Side-chain swaps in a minibinder against a PepSY domain-containing protein

The target is a PepSY domain-containing protein from Pseudomonadota, and the sequence used may be a single domain of it. Its site lies mainly on β-strands, where an exposed aromatic patch is bordered by lysines and glutamates.

Target sequence: MRYLTLPALLLCSPFALAATECTNADQSTWQDPERFQAQLKEQGYQISKFKITEGNCYEIYGFDKDKRKVEIYHDPVTGKAVKTEIAD

Starting minibinder, 94 residues: ISNRLVMNFFFKYEDAFEEILEKMDKNDEDYKEFEKLKDKLFDEFFDEVDKIKSEEDFEKFRKDFAKYIENKLEDFFKRKGLENLFEEFLKLVR

Nothing here is measured: structures and outcomes alike are computed predictions.

In the starting model, binder helix 1 lays Val6, Met7, Phe10 and Phe11 around target Tyr61, and Phe46 joins them from helix 2. Binder Glu14 hydrogen-bonds to target Ser48, while binder Asp15, Asp43 and Asp50 pair with target Lys69, Lys49 and Lys51, respectively. Every swap is in the binder, and each variant is made from and compared with the template, meaning the best design so far.

(1) Applied to the template, p.Met7Arg is predicted to disfavor binding strongly. Binder Met7 lies against target Tyr61, Val70, Glu71, Glu85 and Ala87, whereas the arginine variant cannot be placed reliably on the target. Losing the flexible, nonpolar methionine may cost packing that this particular template cannot make up. The swap is dropped.

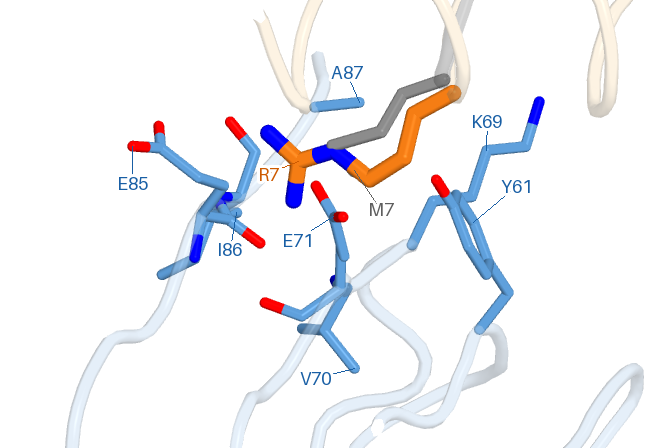
The p.Met7Arg variant laid onto the earlier pose near target Tyr61, Glu71 and Glu85, with the old side chain gray, the new one orange and target residues blue. Each close-up shows one of several predicted models, with close polar atoms joined by dashes; the discussion ignores those that don't recur across predictions.

(2) Under the p.Phe10Leu/p.Asp15Asn variant, interaction with the target is expected to be heavily disfavored. In the template, binder Phe10 rests on target Ser48 and Tyr61, and binder Asp15 forms a salt bridge with target Lys69. The variant gives up both an aromatic ring and a negative charge, and it has no dependable binding mode. Either loss could be responsible, and neither swap is kept.

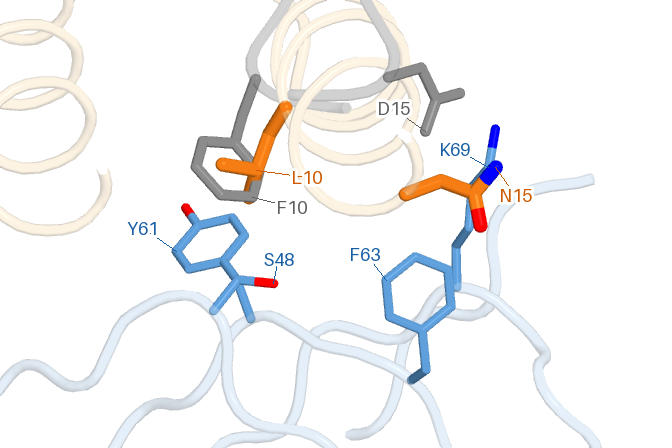
The p.Phe10Leu/p.Asp15Asn swaps with target Ser48, Tyr61, Phe63 and Lys69.

(3) The binder bearing p.Glu55Asp performs like the template in the prediction. Neither acid holds a lasting contact with the target from this position in helix 3, which may be why shortening the side chain matters little in this pose. Binder Met7 picks up a contact with target Ile86, to no evident benefit. The template is unchanged.

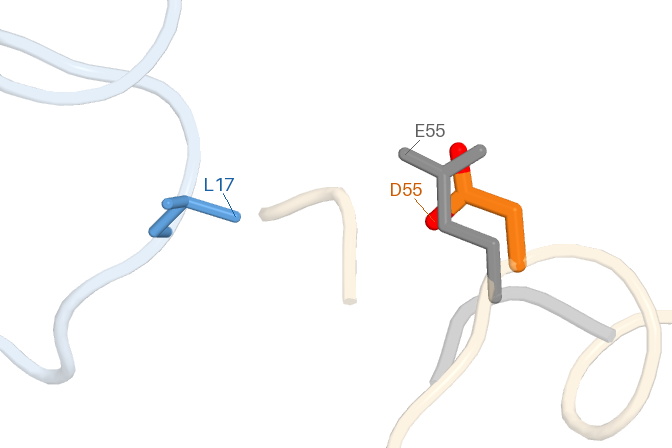
The p.Glu55Asp swap with target Leu17.

(4) With p.Met7His, the binder is predicted to bind more weakly than the template. A rigid, polar ring replaces the methionine that reaches across target Tyr61, Val70 and Ala87, and the binder's placement becomes uncertain. Histidine plausibly lacks the length and flexibility to follow this surface. Binder Met7 stays.

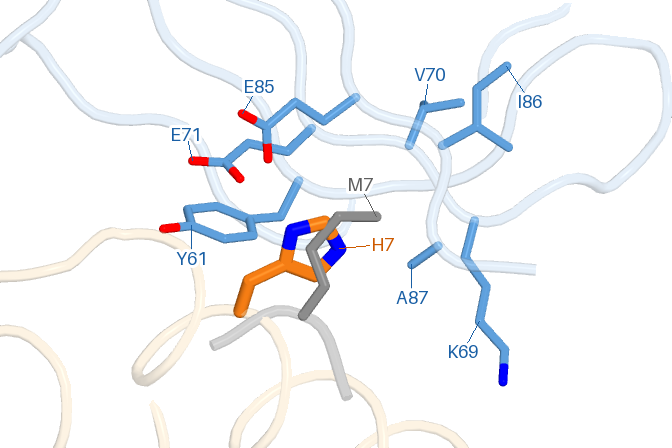
The p.Met7His swap with target Tyr61, Val70, Glu71, Glu85 and Ala87.

(5) The binder with p.Met7Arg/p.Tyr13Asn is computed to be a hit comparable to the template. Binder Arg7 loses methionine's contacts with target Val70 and Ala87, but retains Tyr61, Glu71 and Glu85 and adds a salt bridge to Glu71. Binder Phe11 also reaches target Ala87, and binder Glu14 meets target Phe63. Comparison with variant 1 suggests that p.Tyr13Asn makes the arginine tolerable, though the contacts do not show how, since binder residue 13 engages the target steadily in neither form. Neither swap is carried forward.

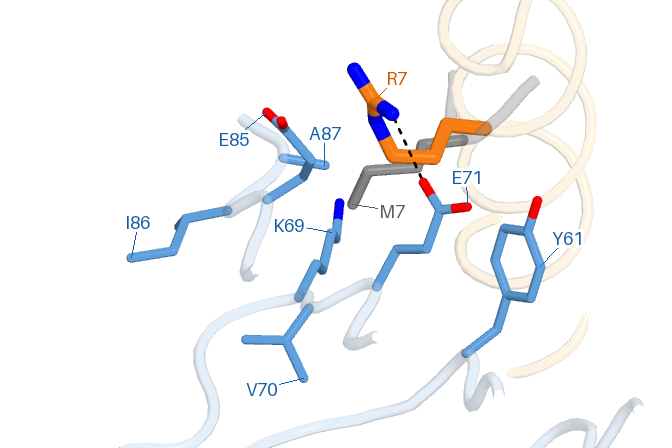
The p.Met7Arg swap with target Tyr61, Glu71, Glu85 and Ala87.

(6) Per the model, p.Phe10Arg probably impairs recognition of the target severely. The binder ring that covers target Ser48 and Tyr61 is gone, and no trustworthy complex emerges. Together with variant 2, this suggests that the position suits a flat, nonpolar ring, and a positive charge may also sit badly near the target's lysines. Binder Phe10 is retained.

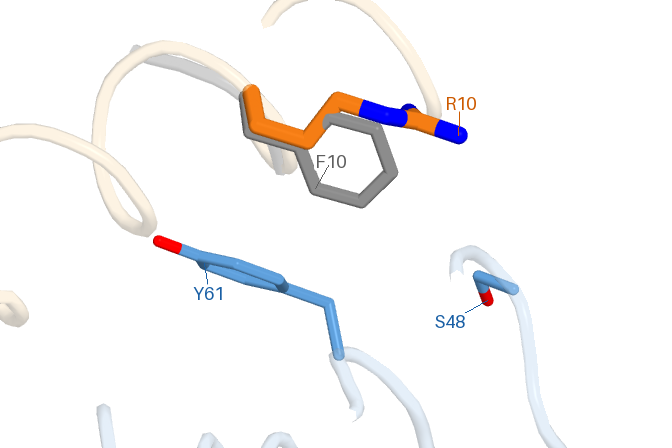
The p.Phe10Arg variant laid onto the earlier pose, with target Ser48 and Tyr61.

(7) Applied to the template, p.Glu14Asp is predicted to favor binding. This helix 1 residue hydrogen-bonds to target Ser48 both before and after the swap. Aspartate offers the same carboxylate on a chain one methylene shorter, but the unchanged contact does not explain the gain. The variant becomes the template.

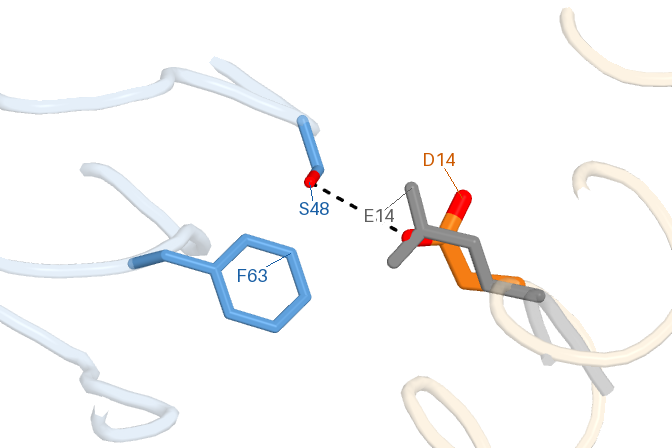
The p.Glu14Asp swap with target Ser48 and Phe63.

(8) Under the p.Phe46Trp variant, interaction with the target is expected to be disfavored. Binder Phe46 fits against target Lys49, Lys51 and Tyr61, while tryptophan loses Lys51 and the binder moves. Binder Phe10 and Phe11 both come away from target Tyr61, and Phe10 also leaves target Lys49. New contacts from binder Asn3 to target Tyr73 and from binder Val6 to target Tyr61 do not compensate. The larger ring seems to displace the neighboring aromatics, and it is not kept.

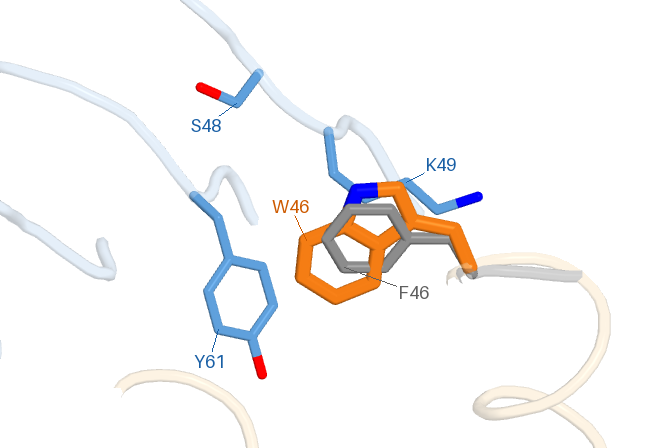
The p.Phe46Trp swap with target Ser48, Lys49 and Tyr61, the old binder laid onto the new pose.

(9) The binder bearing p.Asp50Tyr underperforms the template in the prediction. Binder Asp50, in helix 2, forms a salt bridge with target Lys51, whereas the uncharged tyrosine finds no stable partner. The lost charge pair is the likely cost, and the aspartate stays.

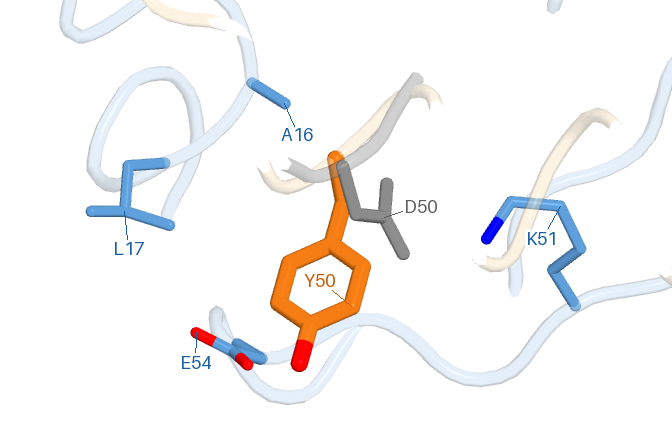
The p.Asp50Tyr swap with target Ala16, Leu17, Lys51 and Glu54.

(10) With p.Met7Arg, now made alongside binder Asp14, the design is predicted to bind about as strongly as the template. Arginine again trades packing against target Val70 and Ala87 for a salt bridge to target Glu71. Binder Phe11 takes up the contact with target Ala87, and binder Asn3 gains a hydrogen bond to target Tyr73. The contrast with variant 1 indicates that the effect of arginine depends on the surrounding sequence. The template keeps Met7.

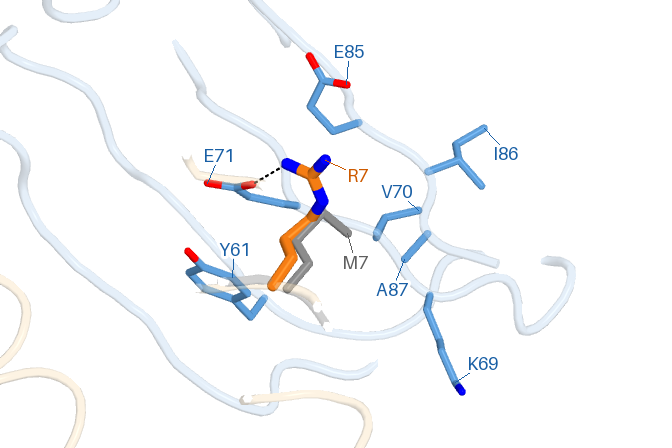
The p.Met7Arg swap with target Tyr61, Val70, Glu71, Glu85 and Ala87.

(11) The binder with p.Phe42Tyr is computed to be a stronger hit than the template. Binder Phe42, in helix 2, makes no persistent contact, while tyrosine just grazes target Ser48 and Lys49. Binder Phe10 meanwhile loses its contact with target Lys49. The added hydroxyl may suit this polar edge of the site, although so light a touch is weak evidence. The swap is carried forward.

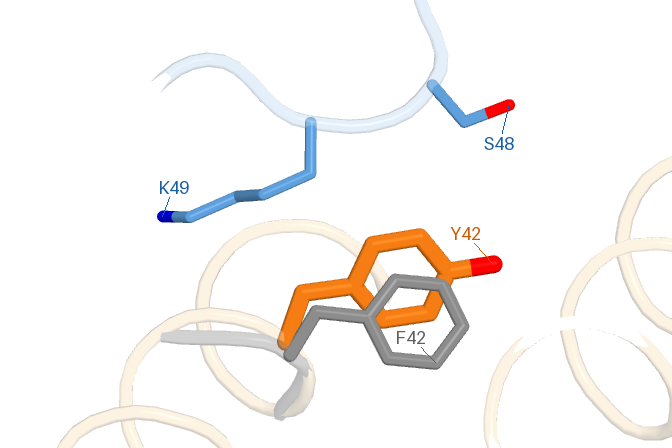
The p.Phe42Tyr swap with target Ser48 and Lys49, the old binder laid onto the new pose.

(12) Per the model, p.Asp14Glu probably leaves recognition of the target intact. The restored glutamate keeps the hydrogen bond to target Ser48 and also leans on target Phe63. The advantage of aspartate in variant 7 is thus not apparent with binder Tyr42 present, and either acid seems to serve. The template retains Asp14.

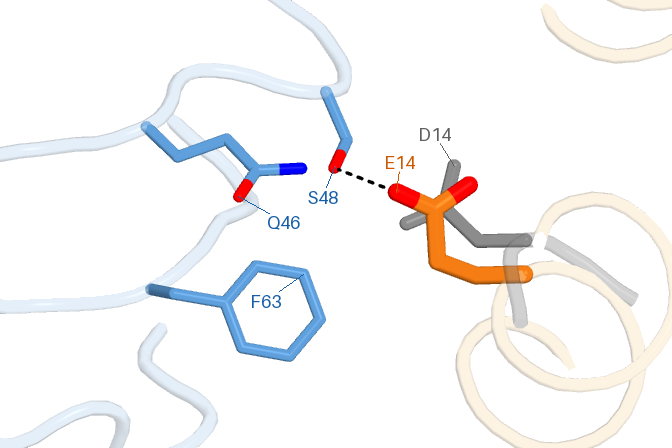
The p.Asp14Glu swap with target Gln46, Ser48 and Phe63.

(13) Applied to the template, p.Met7Glu is predicted to disfavor binding sharply. Binder Met7 here contacts target Val70, Glu71, Glu85 and Ala87, and the glutamate variant has no well-defined position on the target. Repulsion from the two target glutamates is a reasonable inference. The swap is discarded.

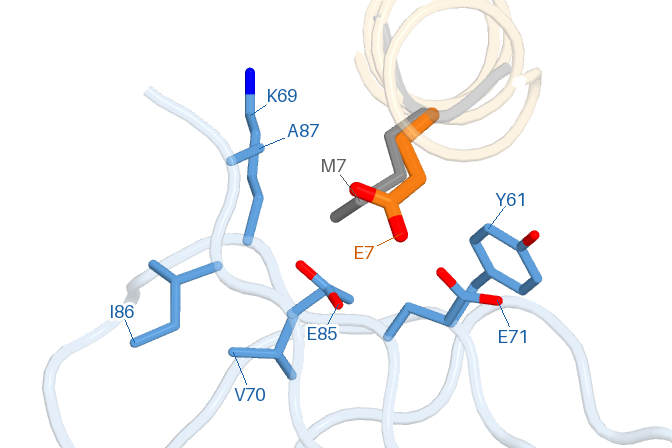
The p.Met7Glu variant laid onto the earlier pose, with target Val70, Glu71, Glu85 and Ala87.

(14) Under the p.Tyr42Glu variant, interaction with the target is expected to be disfavored. The light contact of binder Tyr42 with target Ser48 and Lys49 disappears, and glutamate forms no lasting salt bridge to that lysine. Polarity alone appears insufficient, so the ring and hydroxyl may matter together. Binder Tyr42 stays.

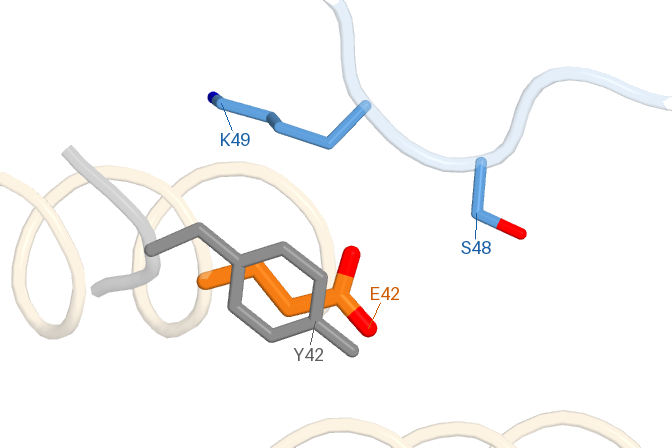
The p.Tyr42Glu swap with target Ser48 and Lys49.

(15) The binder bearing p.Glu48Val outperforms the template in the prediction. Neither side chain at this helix 2 position touches the target consistently, but binder Phe10 regains its contact with target Lys49. The effect is presumably indirect, and the contacts leave its cause open. The variant becomes the template.

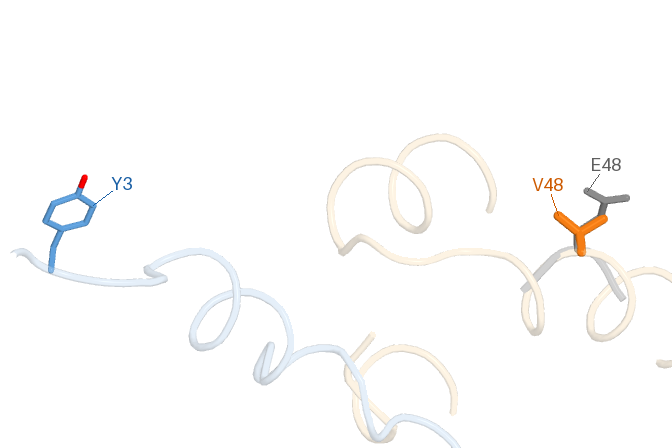
The p.Glu48Val swap with target Tyr3.

(16) With p.Met7Arg/p.Val93Thr, the binder is predicted to bind more strongly than the template. Binder Arg7 lies along target Glu71 and Glu85, forming a salt bridge with Glu71 and giving up methionine's contacts with target Val70 and Ala87. Binder residue 93, in helix 4, has no regular target partner before or after. The binder repositions, so that its Phe11 reaches target Ala87 and its Ile52 and Glu55 meet target Phe15 in a loop. It loses the hydrogen bond from Asn3 to target Glu71 and the salt bridge from Arg4 to target Asp88. Neither swap is tested alone on this template, so the gain belongs to the pair, and both are kept.

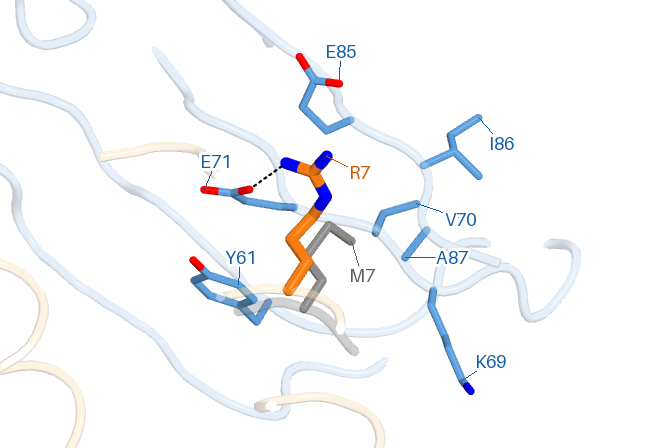
The p.Met7Arg swap with target Tyr61, Glu71, Glu85 and Ala87.

(17) The binder with p.Asp50Glu is computed to be a far weaker hit than the template. Glutamate preserves the charge that pairs binder Asp50 with target Lys51, yet the variant cannot be positioned with confidence. Read with variant 9, this suggests that the position depends on side-chain length as well as charge. The swap is dropped.

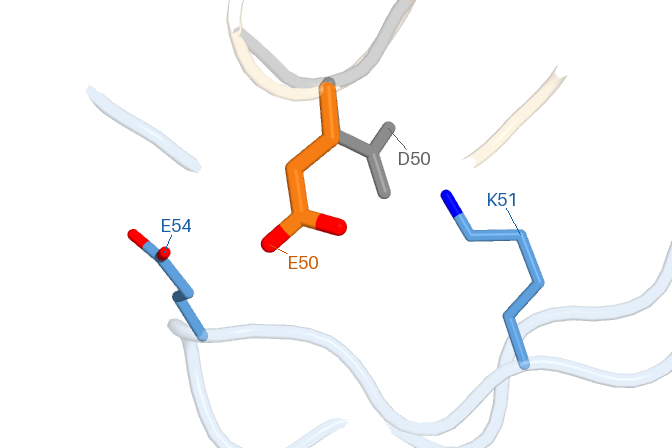
The p.Asp50Glu variant laid onto the earlier pose, with target Lys51 and Glu54.

(18) Per the model, p.Glu55Asp probably impairs recognition of the target. Binder Glu55 now rests against target Phe15, a contact that the shorter aspartate does not hold. The binder shifts, and its Ile52 and Phe58 also part from that ring. The same swap is neutral in variant 3, so length appears to matter once this position joins the interface. Binder Glu55 is retained.

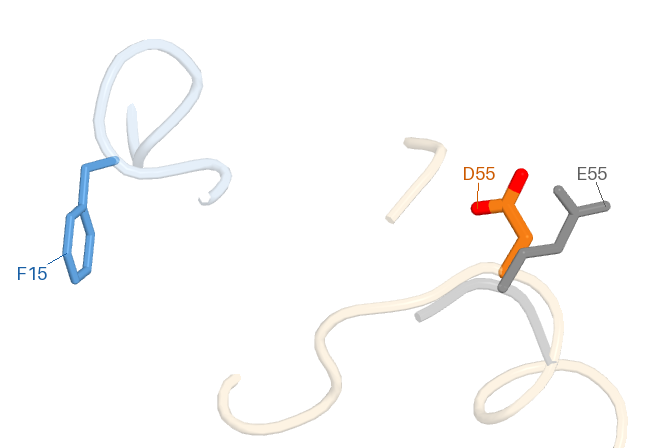
The p.Glu55Asp swap with target Phe15.

The best design overall is variant 16, which carries p.Met7Arg/p.Glu14Asp/p.Phe42Tyr/p.Glu48Val/p.Val93Thr. It is predicted to be far better than the starting design, and its interface is modelled with confidence.

Final sequence: ISNRLVRNFFFKYDDAFEEILEKMDKNDEDYKEFEKLKDKLYDEFFDVVDKIKSEEDFEKFRKDFAKYIENKLEDFFKRKGLENLFEEFLKLTR

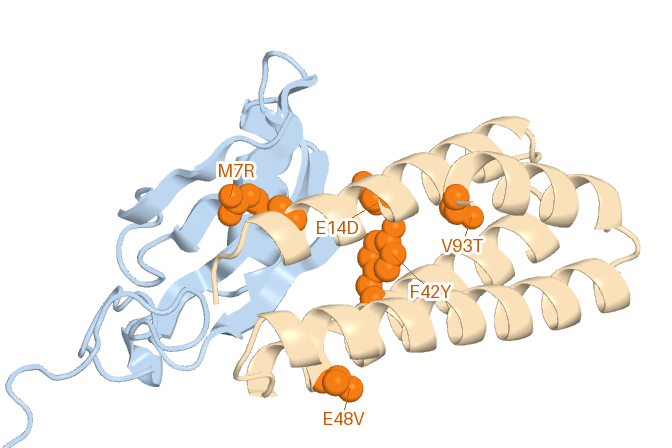
The whole final complex, with the target pale blue, the binder pale orange and the side chains that differ from the start as orange spheres.

The predictions favor a binder that surrounds target Tyr61 with phenylalanines at positions 10, 11 and 46 and borders them with acids. Binder Asp15, Asp43 and Asp50 pair with target Lys69, Lys49 and Lys51, and either acid at binder position 14 can bond to target Ser48. The roles of binder Phe11 and Asp43 rest on modelled contacts alone. Binder position 7 suits a long, flexible side chain: methionine or, in some sequence backgrounds, an arginine paired with target Glu71. At the periphery, the predictions favor binder Tyr42, along with binder Glu55 beside Ile52 and Phe58 against target Phe15. Binder Val48 helps without steady contact, while Thr93 is supported only together with Arg7. They disfavor glutamate or histidine at binder position 7, arginine at 10, glutamate at 42, tryptophan at 46, tyrosine or even glutamate at 50, and aspartate at 55 once that position meets the target.